Biochemist: The target is the phosphohistidine phosphatase SixA from a Pseudomonadota bacterium: MEIYLVRHGIAEDPEPGQRDSERALTPEGREKAARIAKNLRRELGDGVAAIVHSPFLRARETAEIFHRQFTEASLHVGPGLTPNDNPEEGLATALALAAKKRSVMIVGHEPHLSSLASILLTGDVQANVQFKKAAVAGFEWAGKGFSRLLFLLPPRFLLY

The starting minibinder is: MLTWREINLRRVLELGSEYFPPTDPDYLKILDEYEAGGGDDDTLDRLLDFVFNEDPPRYKRRRV

A model of the two together, with the target as the first chain:
Amino acid sequence: MEIYLVRHGIAEDPEPGQRDSERALTPEGREKAARIAKNLRRELGDGVAAIVHSPFLRARETAEIFHRQFTEASLHVGPGLTPNDNPEEGLATALALAAKKRSVMIVGHEPHLSSLASILLTGDVQANVQFKKAAVAGFEWAGKGFSRLLFLLPPRFLLY
Amino acid sequence: MLTWREINLRRVLELGSEYFPPTDPDYLKILDEYEAGGGDDDTLDRLLDFVFNEDPPRYKRRRV
């Protein structure tokens, strides 16, 4: 069973009075995320069965862009995936989907994804695993602290 | 003892001081918004997203 972690694409700069959760992707962020999703599809084939994202607009938009390349996947919004949520809650959300689907892609935020990746690898949050916007990591789930890192790809590796 | 919010705040302040000169006007603006918002989640989320930027400024503090 695979877990994929995706950081949302490049979003608009904050403006005074704008709620952070309402910031949309930039046109560049959309184009890069679309290219990354297309090239990731070439590597994974139909290997993504579900996509779950944070309710923040930039994560939703990124998830929708990825879903256009993984149309067989079900698309969900789920709890525990915002920047300050407990990463173990987000993991539980993903595992509930993955139990029925054999794979799940999470679209979320830093530093939440970095903490989640650390929990998968070590069982705690001290590993320094950092995601650039639209970066993708893949894991083979085997329990907290026992899961195997399959890849961590910065955007430039998928912008060919 | 620490909440995830407190953990994230510590991380972002440490990283921000490494990435940005103390006079960077965009970083100061985001910090000022955090302070003015009384440290609410909305302004913290903006600060997190700003500091965990893909293309940080060239300023970096050397470790001693």

Structural biologist: All the structures and binding effects we discuss are computed predictions, not measurements.

Biochemist: Does the R11H variant improve binding?

Structural biologist: No, it is predicted to be a large regression. Arg11, on the binder's first helix, hydrogen-bonds to the target's Ser115. With histidine there, the binder has no reliable modelled position, so I can only infer that the shorter side chain fails to reach.

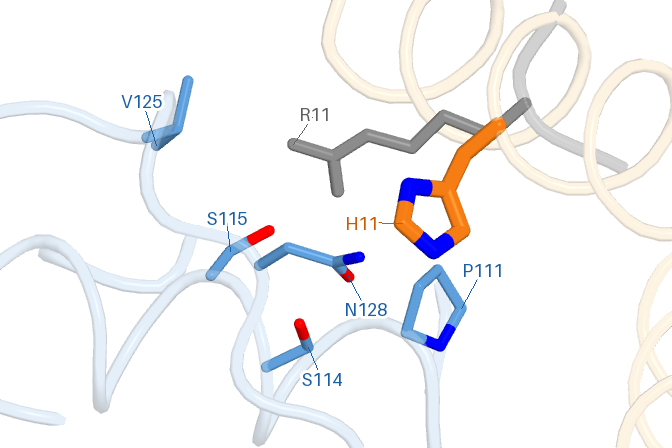
R11H near the target's Ser115 and Val125, with the old side chain gray, the new one orange and target residues blue. Throughout, dashed lines are the polar contacts of just the one model drawn; the description keeps to bonds found in a majority of the models.

Biochemist: Would D45G+D49E+F52S+E54W tighten or loosen the grip?

Structural biologist: Loosen it, by prediction. On the binder's third helix, Asp45 hydrogen-bonds to the target's Asn84, while Asp49 forms salt bridges with its Arg7, Arg23 and Lys133. In the following loop, Phe52 rests on the target's Glu110 and Pro111, and Glu54 on its Lys132. The variant's placement is uncertain, and any of the four mutations could be responsible.

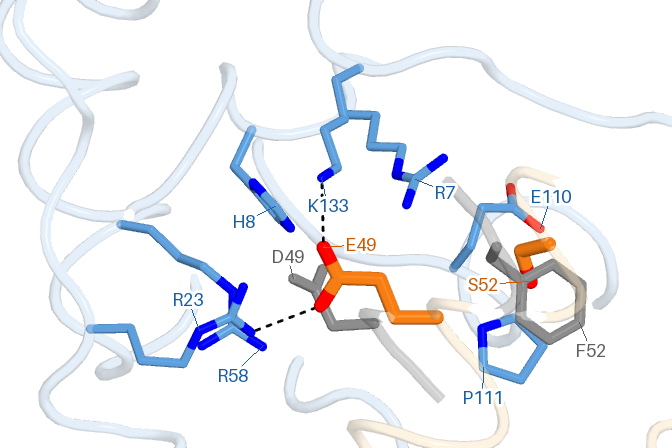
D49E and F52S with the target's Arg7, Arg23, Pro111 and Lys133.

Biochemist: Does K29R+D42L+F52Y+E54G make a better binder?

Structural biologist: No, a worse one in the predictions, with no dependable binding geometry. The binder's Lys29 makes no lasting contact, but its Asp42 hydrogen-bonds to the backbone of the target's Asp20, which a leucine side chain cannot do. Tyrosine adds a hydroxyl to the ring at 52, and glycine removes the side chain lying against the target's Lys132.

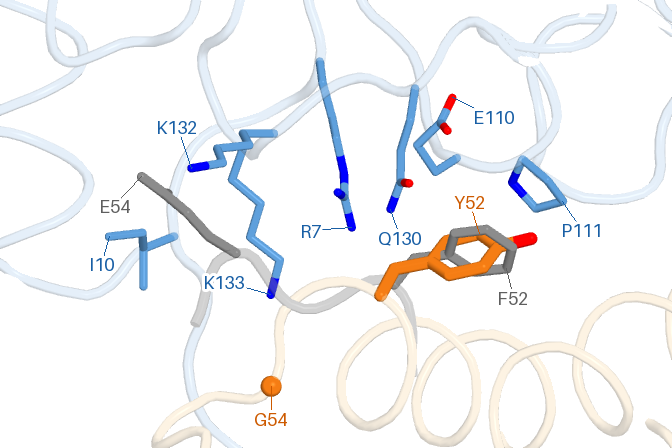
F52Y and E54G, overlaid on the earlier pose, near the target's Glu110, Pro111 and Lys132.

Biochemist: Could R11H+L48A+D49N+F52L boost affinity?

Structural biologist: No, it is expected to reduce it, and the pose is unresolved. Besides repeating R11H, it shrinks the binder's Leu48 and Phe52, which both cover the target's Pro111. It also removes Asp49's charge from a positive pocket, so several losses may contribute.

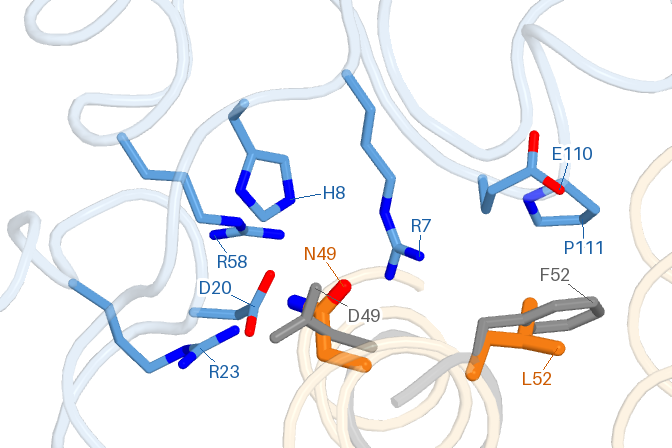
F52L and D49N, overlaid on the earlier pose, near the target's Arg7, Arg23 and Pro111.

Biochemist: Is the R11N+L48I version better than the baseline?

Structural biologist: No, it is predicted to be poorer, again without a trustworthy pose. Asparagine may be too short to reach the target's Ser115, and isoleucine, branching nearer the backbone, may fit differently against its Pro111. The baseline is still the starting design.

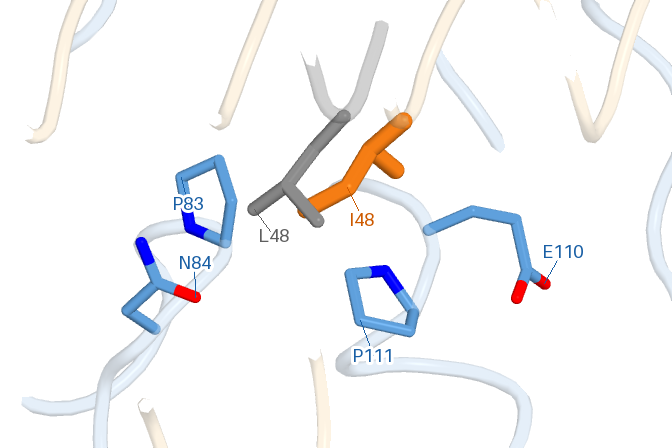
L48I beside the target's Pro83 and Pro111.

Biochemist: Does the D45Y variant improve binding?

Structural biologist: Yes, it is a predicted improvement and becomes the baseline. The binder's Asp45 sits close to the target's Asp20, two negative charges together. Tyrosine gives up the hydrogen bond to Asn84 but lies against the target's Asp20, Phe56, Pro83 and Asn84. Removing the repulsion while offering a broad ring probably outweighs that loss. Elsewhere, the binder's Arg5 now meets Asn84, and its Arg46 loses a hydrogen bond to the target's Gln18 backbone.

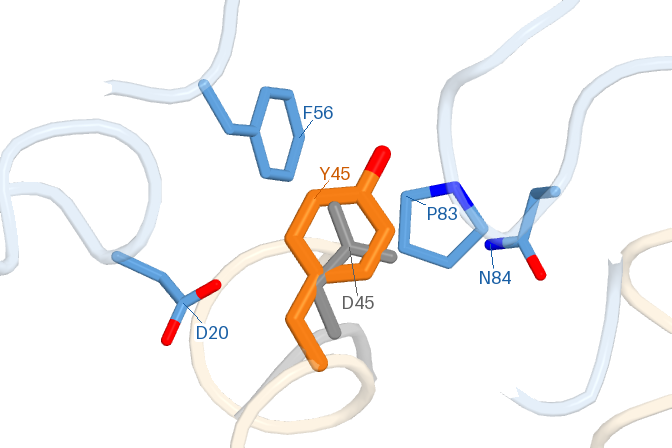
D45Y among the target's Asp20, Phe56, Pro83 and Asn84.

Biochemist: Would R5Q+L48R tighten or loosen the grip?

Structural biologist: Loosen it greatly, the predictions say, leaving no convincing pose. Glutamine shortens the first-helix residue that touches the target's Asn84. Arginine puts a charge where leucine makes a nonpolar contact with the target's Pro111. I suspect the latter, but the two aren't separated.

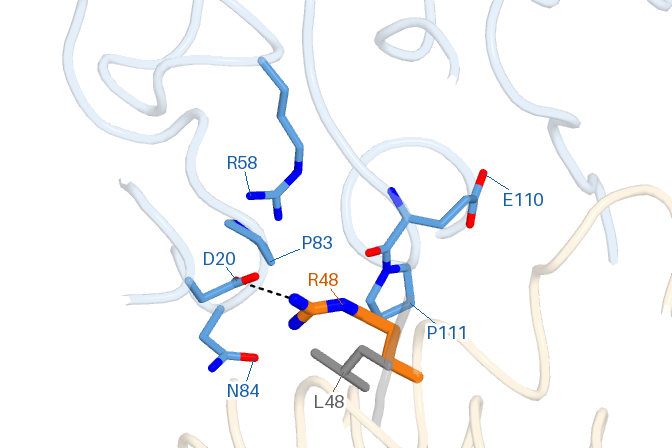
L48R near the target's Arg58, Glu110 and Pro111.

Biochemist: Does Y45N+R46W+F52R+D55Q make a better binder?

Structural biologist: No, a far worse one by prediction. It removes the binder's aromatic rings at 45 and 52, along with the charges behind two salt bridges: Arg46 to the target's Asp13, and Asp55 to its Lys132. With no clear pose, I can't say what the replacements touch.

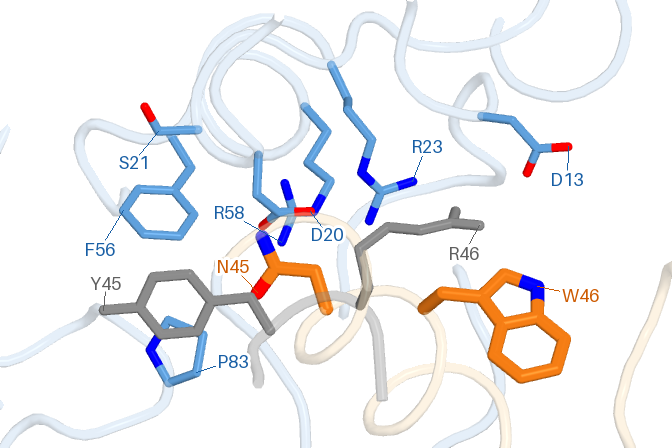
Y45N and R46W, overlaid on the earlier pose, near the target's Asp13, Asp20 and Phe56.

Biochemist: Could Y19R+L44P+L48F+E54Y boost affinity?

Structural biologist: No, it is expected to fall sharply, and the binder finds no settled position. Its Tyr19 and Leu44 only graze the target's Gln130 and Asn84, respectively, but proline could disrupt the third helix. Phenylalanine may crowd the target's Pro111, and tyrosine removes a negative charge beside its Lys132.

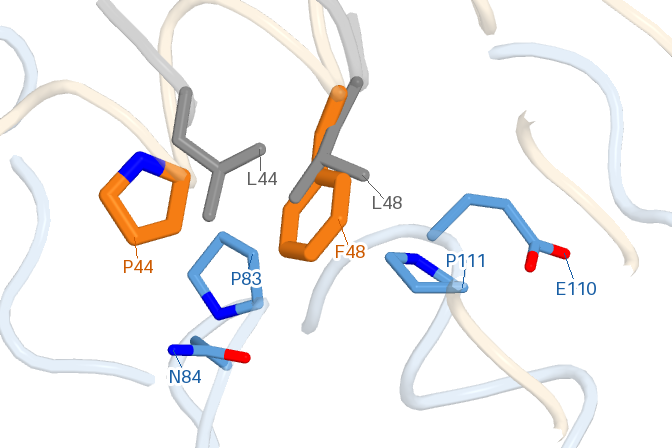
L48F and L44P near the target's Asn84 and Pro111.

Biochemist: Is the R5K+N53D version better than the baseline?

Structural biologist: Yes, it is predicted to be better, and both mutations carry forward. Lys5 keeps the contact arginine makes with the target's Asn84. In the binder's loop, Asn53 has no stable partner, whereas Asp53 forms a salt bridge with the target's Lys133. That charge pair is the likelier explanation, though it isn't tested alone.

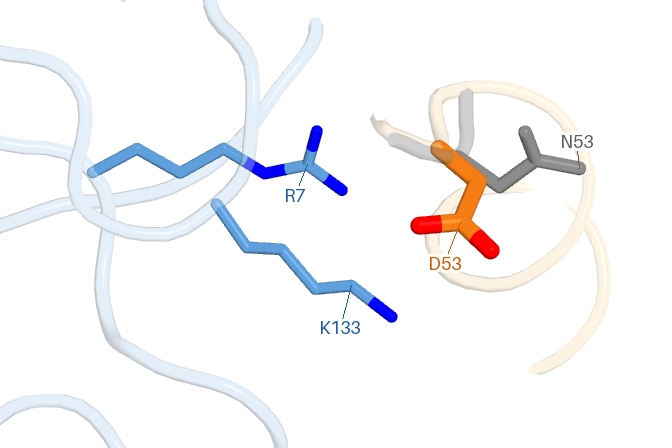
N53D with the target's Arg7 and Lys133.

Biochemist: Does the R11E+R46Q variant improve binding?

Structural biologist: No, the prediction is a large regression with an uncertain pose. In this baseline, the binder's Arg11 hydrogen-bonds to the target's Ser115 and Val125 backbone, and glutamate has no side-chain donor to replace it. Glutamine at 46 may also weaken the contact with the target's Pro14.

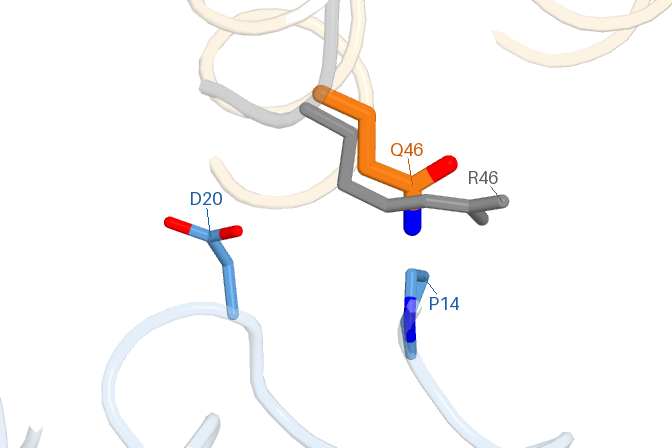
R46Q near the target's Pro14 and Asp20.

Biochemist: Would S17E+D26E+G37A+Y45D tighten or loosen the grip?

Structural biologist: Loosen it, as modelled. Binder positions 17 and 37 stay out of contact. Asp45 regains its hydrogen bond to the target's Asn84, but faces Asp20 again and lacks tyrosine's contacts with Phe56 and Pro83. Glu26, on the second helix, brings another negative charge near the target's Asp13. Both repulsions plausibly hurt.

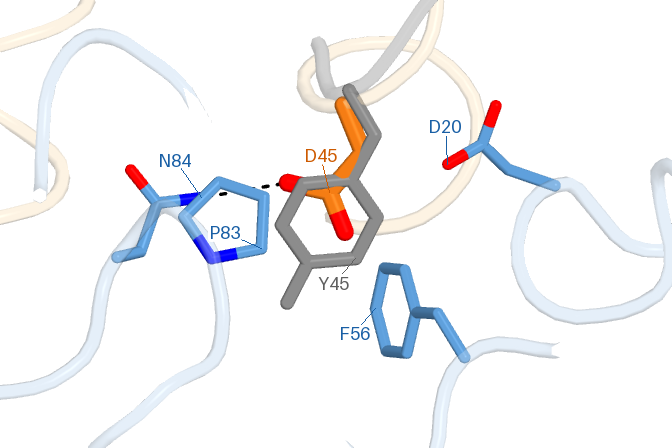
Y45D among the target's Asp20, Phe56, Pro83 and Asn84.

Biochemist: Does K5R+L15W+Y45R+L48I make a better binder?

Structural biologist: No, a worse one in the predictions, and the binder shifts. Arg45 leaves tyrosine's patch to pair with the target's Asp13, close to the like-charged Arg23. Trp15 meets the target's Ser114, Asn128 and Gln130, where leucine only brushes Gln130. Positions 5 and 48 keep their partners, but the binder's Asp42 loses the target's Arg19 and Asp20, and its Trp4 loses Ser115. The new contacts apparently don't compensate.

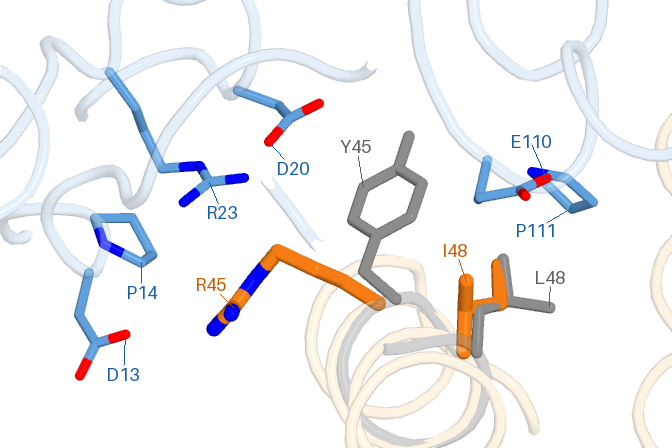
Y45R and L48I near the target's Asp13, Arg23 and Pro111, with the old binder overlaid on the new pose.

Biochemist: Could Y19K+D32R+D42N+R46Y boost affinity?

Structural biologist: Yes, it is expected to, and all four join the baseline. The binder's Arg46 rests on the target's Pro14; Tyr46 keeps that contact, lies against its Arg23 and hydrogen-bonds to its Asp13. Asn42 gives up a salt bridge with the target's Arg19 but keeps the hydrogen bond to its Asp20 backbone. Lys19 and Arg32 on the binder make no lasting contact. A neutral ring plausibly suits this patch of mixed charges, but the credit belongs to the set.

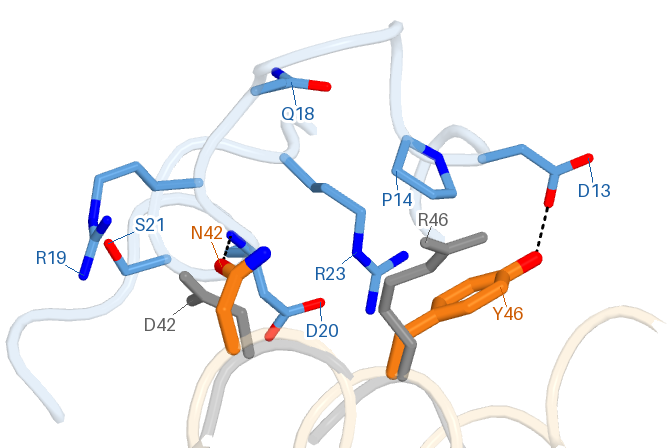
D42N and R46Y near the target's Asp13, Pro14, Arg19, Asp20 and Arg23.

Biochemist: Is the L44A+D49Y+F52W+E54R version better than the baseline?

Structural biologist: No, it is predicted to be much poorer and can't be placed reliably. The binder's Asp49 now pairs with the target's Arg7, Arg23, Arg58 and Lys133 and hydrogen-bonds to its His8; a bulky, neutral tyrosine is unlikely to substitute. Tryptophan may crowd the target's Pro111, and Arg54 may repel its Lys132. Alanine at 44 trims only a marginal contact.

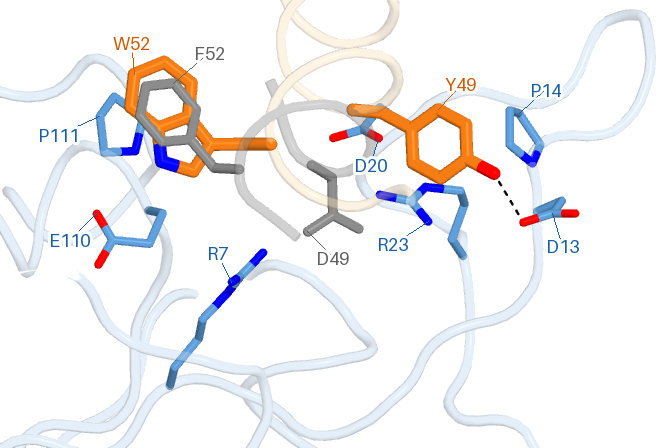
D49Y and F52W near the target's Arg7, Arg23, Glu110 and Pro111.

Biochemist: Does the S17A+P56N variant improve binding?

Structural biologist: Yes, a predicted improvement, so both are kept. Neither position contacts the target steadily, before or after. The binder's Asp55 now lies against the target's Lys132, while its Asn42 loses packing against Asp20. Alanine may favor the first helix and asparagine may relax the loop, but the contacts don't really explain the gain.

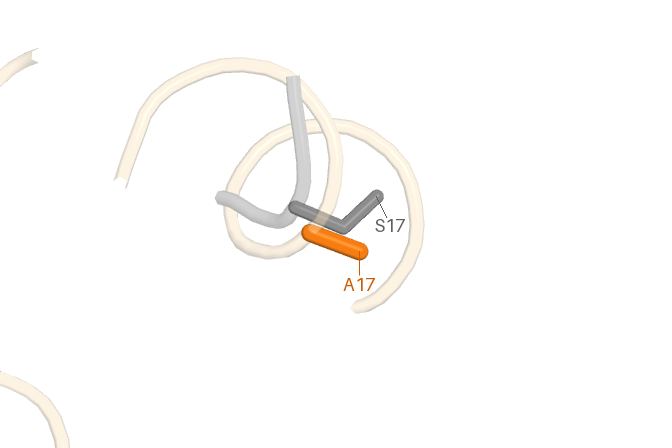
S17A, with no target residue close enough to be drawn.

Biochemist: Would K19V+R58S tighten or loosen the grip?

Structural biologist: Loosen it greatly, by prediction. The binder's Lys19, on the first helix, and its Arg58, in the tail loop, have no steady target partners, nor do their replacements. Its Glu54 loses the target's Gln130, and its Asn42 regains packing against Asp20. Such small changes don't account for so large a drop.

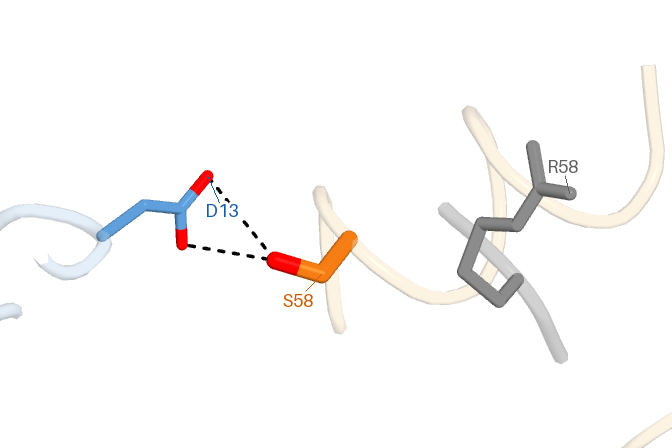
R58S and the target's Asp13, with the old binder overlaid on the new pose.

Biochemist: Which design is best overall?

Structural biologist: The one carrying R5K+S17A+Y19K+D32R+D42N+D45Y+R46Y+N53D+P56N. It is predicted to bind far better than the start, with a confidently modelled interface. Its sequence is: MLTWKEINLRRVLELGAEKFPPTDPDYLKILREYEAGGGDDNTLYYLLDFVFDEDNPRYKRRRV

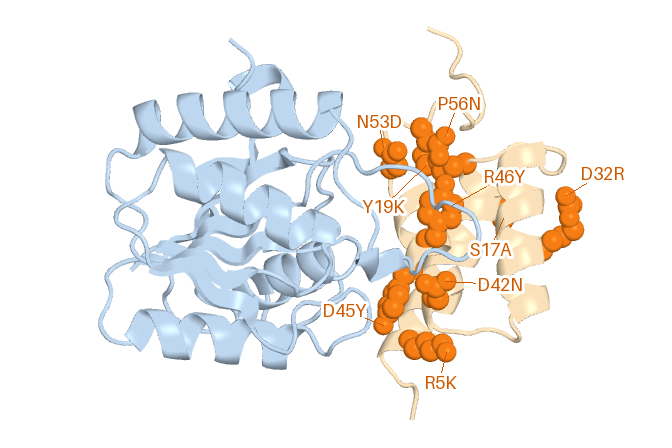
The final complex, with the target pale blue, the binder pale orange and the side chains that differ from the start as orange spheres.

Biochemist: What does this target want from a binder?

Structural biologist: The predictions favor acidic side chains facing its positive residues: Asp49 in the pocket of Arg7, Arg23, Arg58 and Lys133, with Asp53, Glu54 and Asp55 along Lys132 and Lys133. Around the target's Asp13 and Asp20, they favor neutral groups: Tyr45 over Phe56 and Pro83, Tyr46 over Pro14, and Asn42 bonding to the backbone. The binder's Leu48 and Phe52 supply nonpolar cover for the target's Pro111.

On the first helix, they favor Arg11 as a long hydrogen-bond donor to the target's Ser115. The binder's Trp4 lies against the target's Pro87 and Val125, and its Asn8 bonds to Pro83 and Asn84, though neither is varied here.

Avoid negative charge at 45, shorter side chains at 11, and probably proline in the third helix. Every variant altering 48, 49 or 52 is predicted to be worse, but always alongside other mutations. Only R11H and D45Y are tested singly, so the other preferences are less certain, and even positions without target contacts can change predicted binding.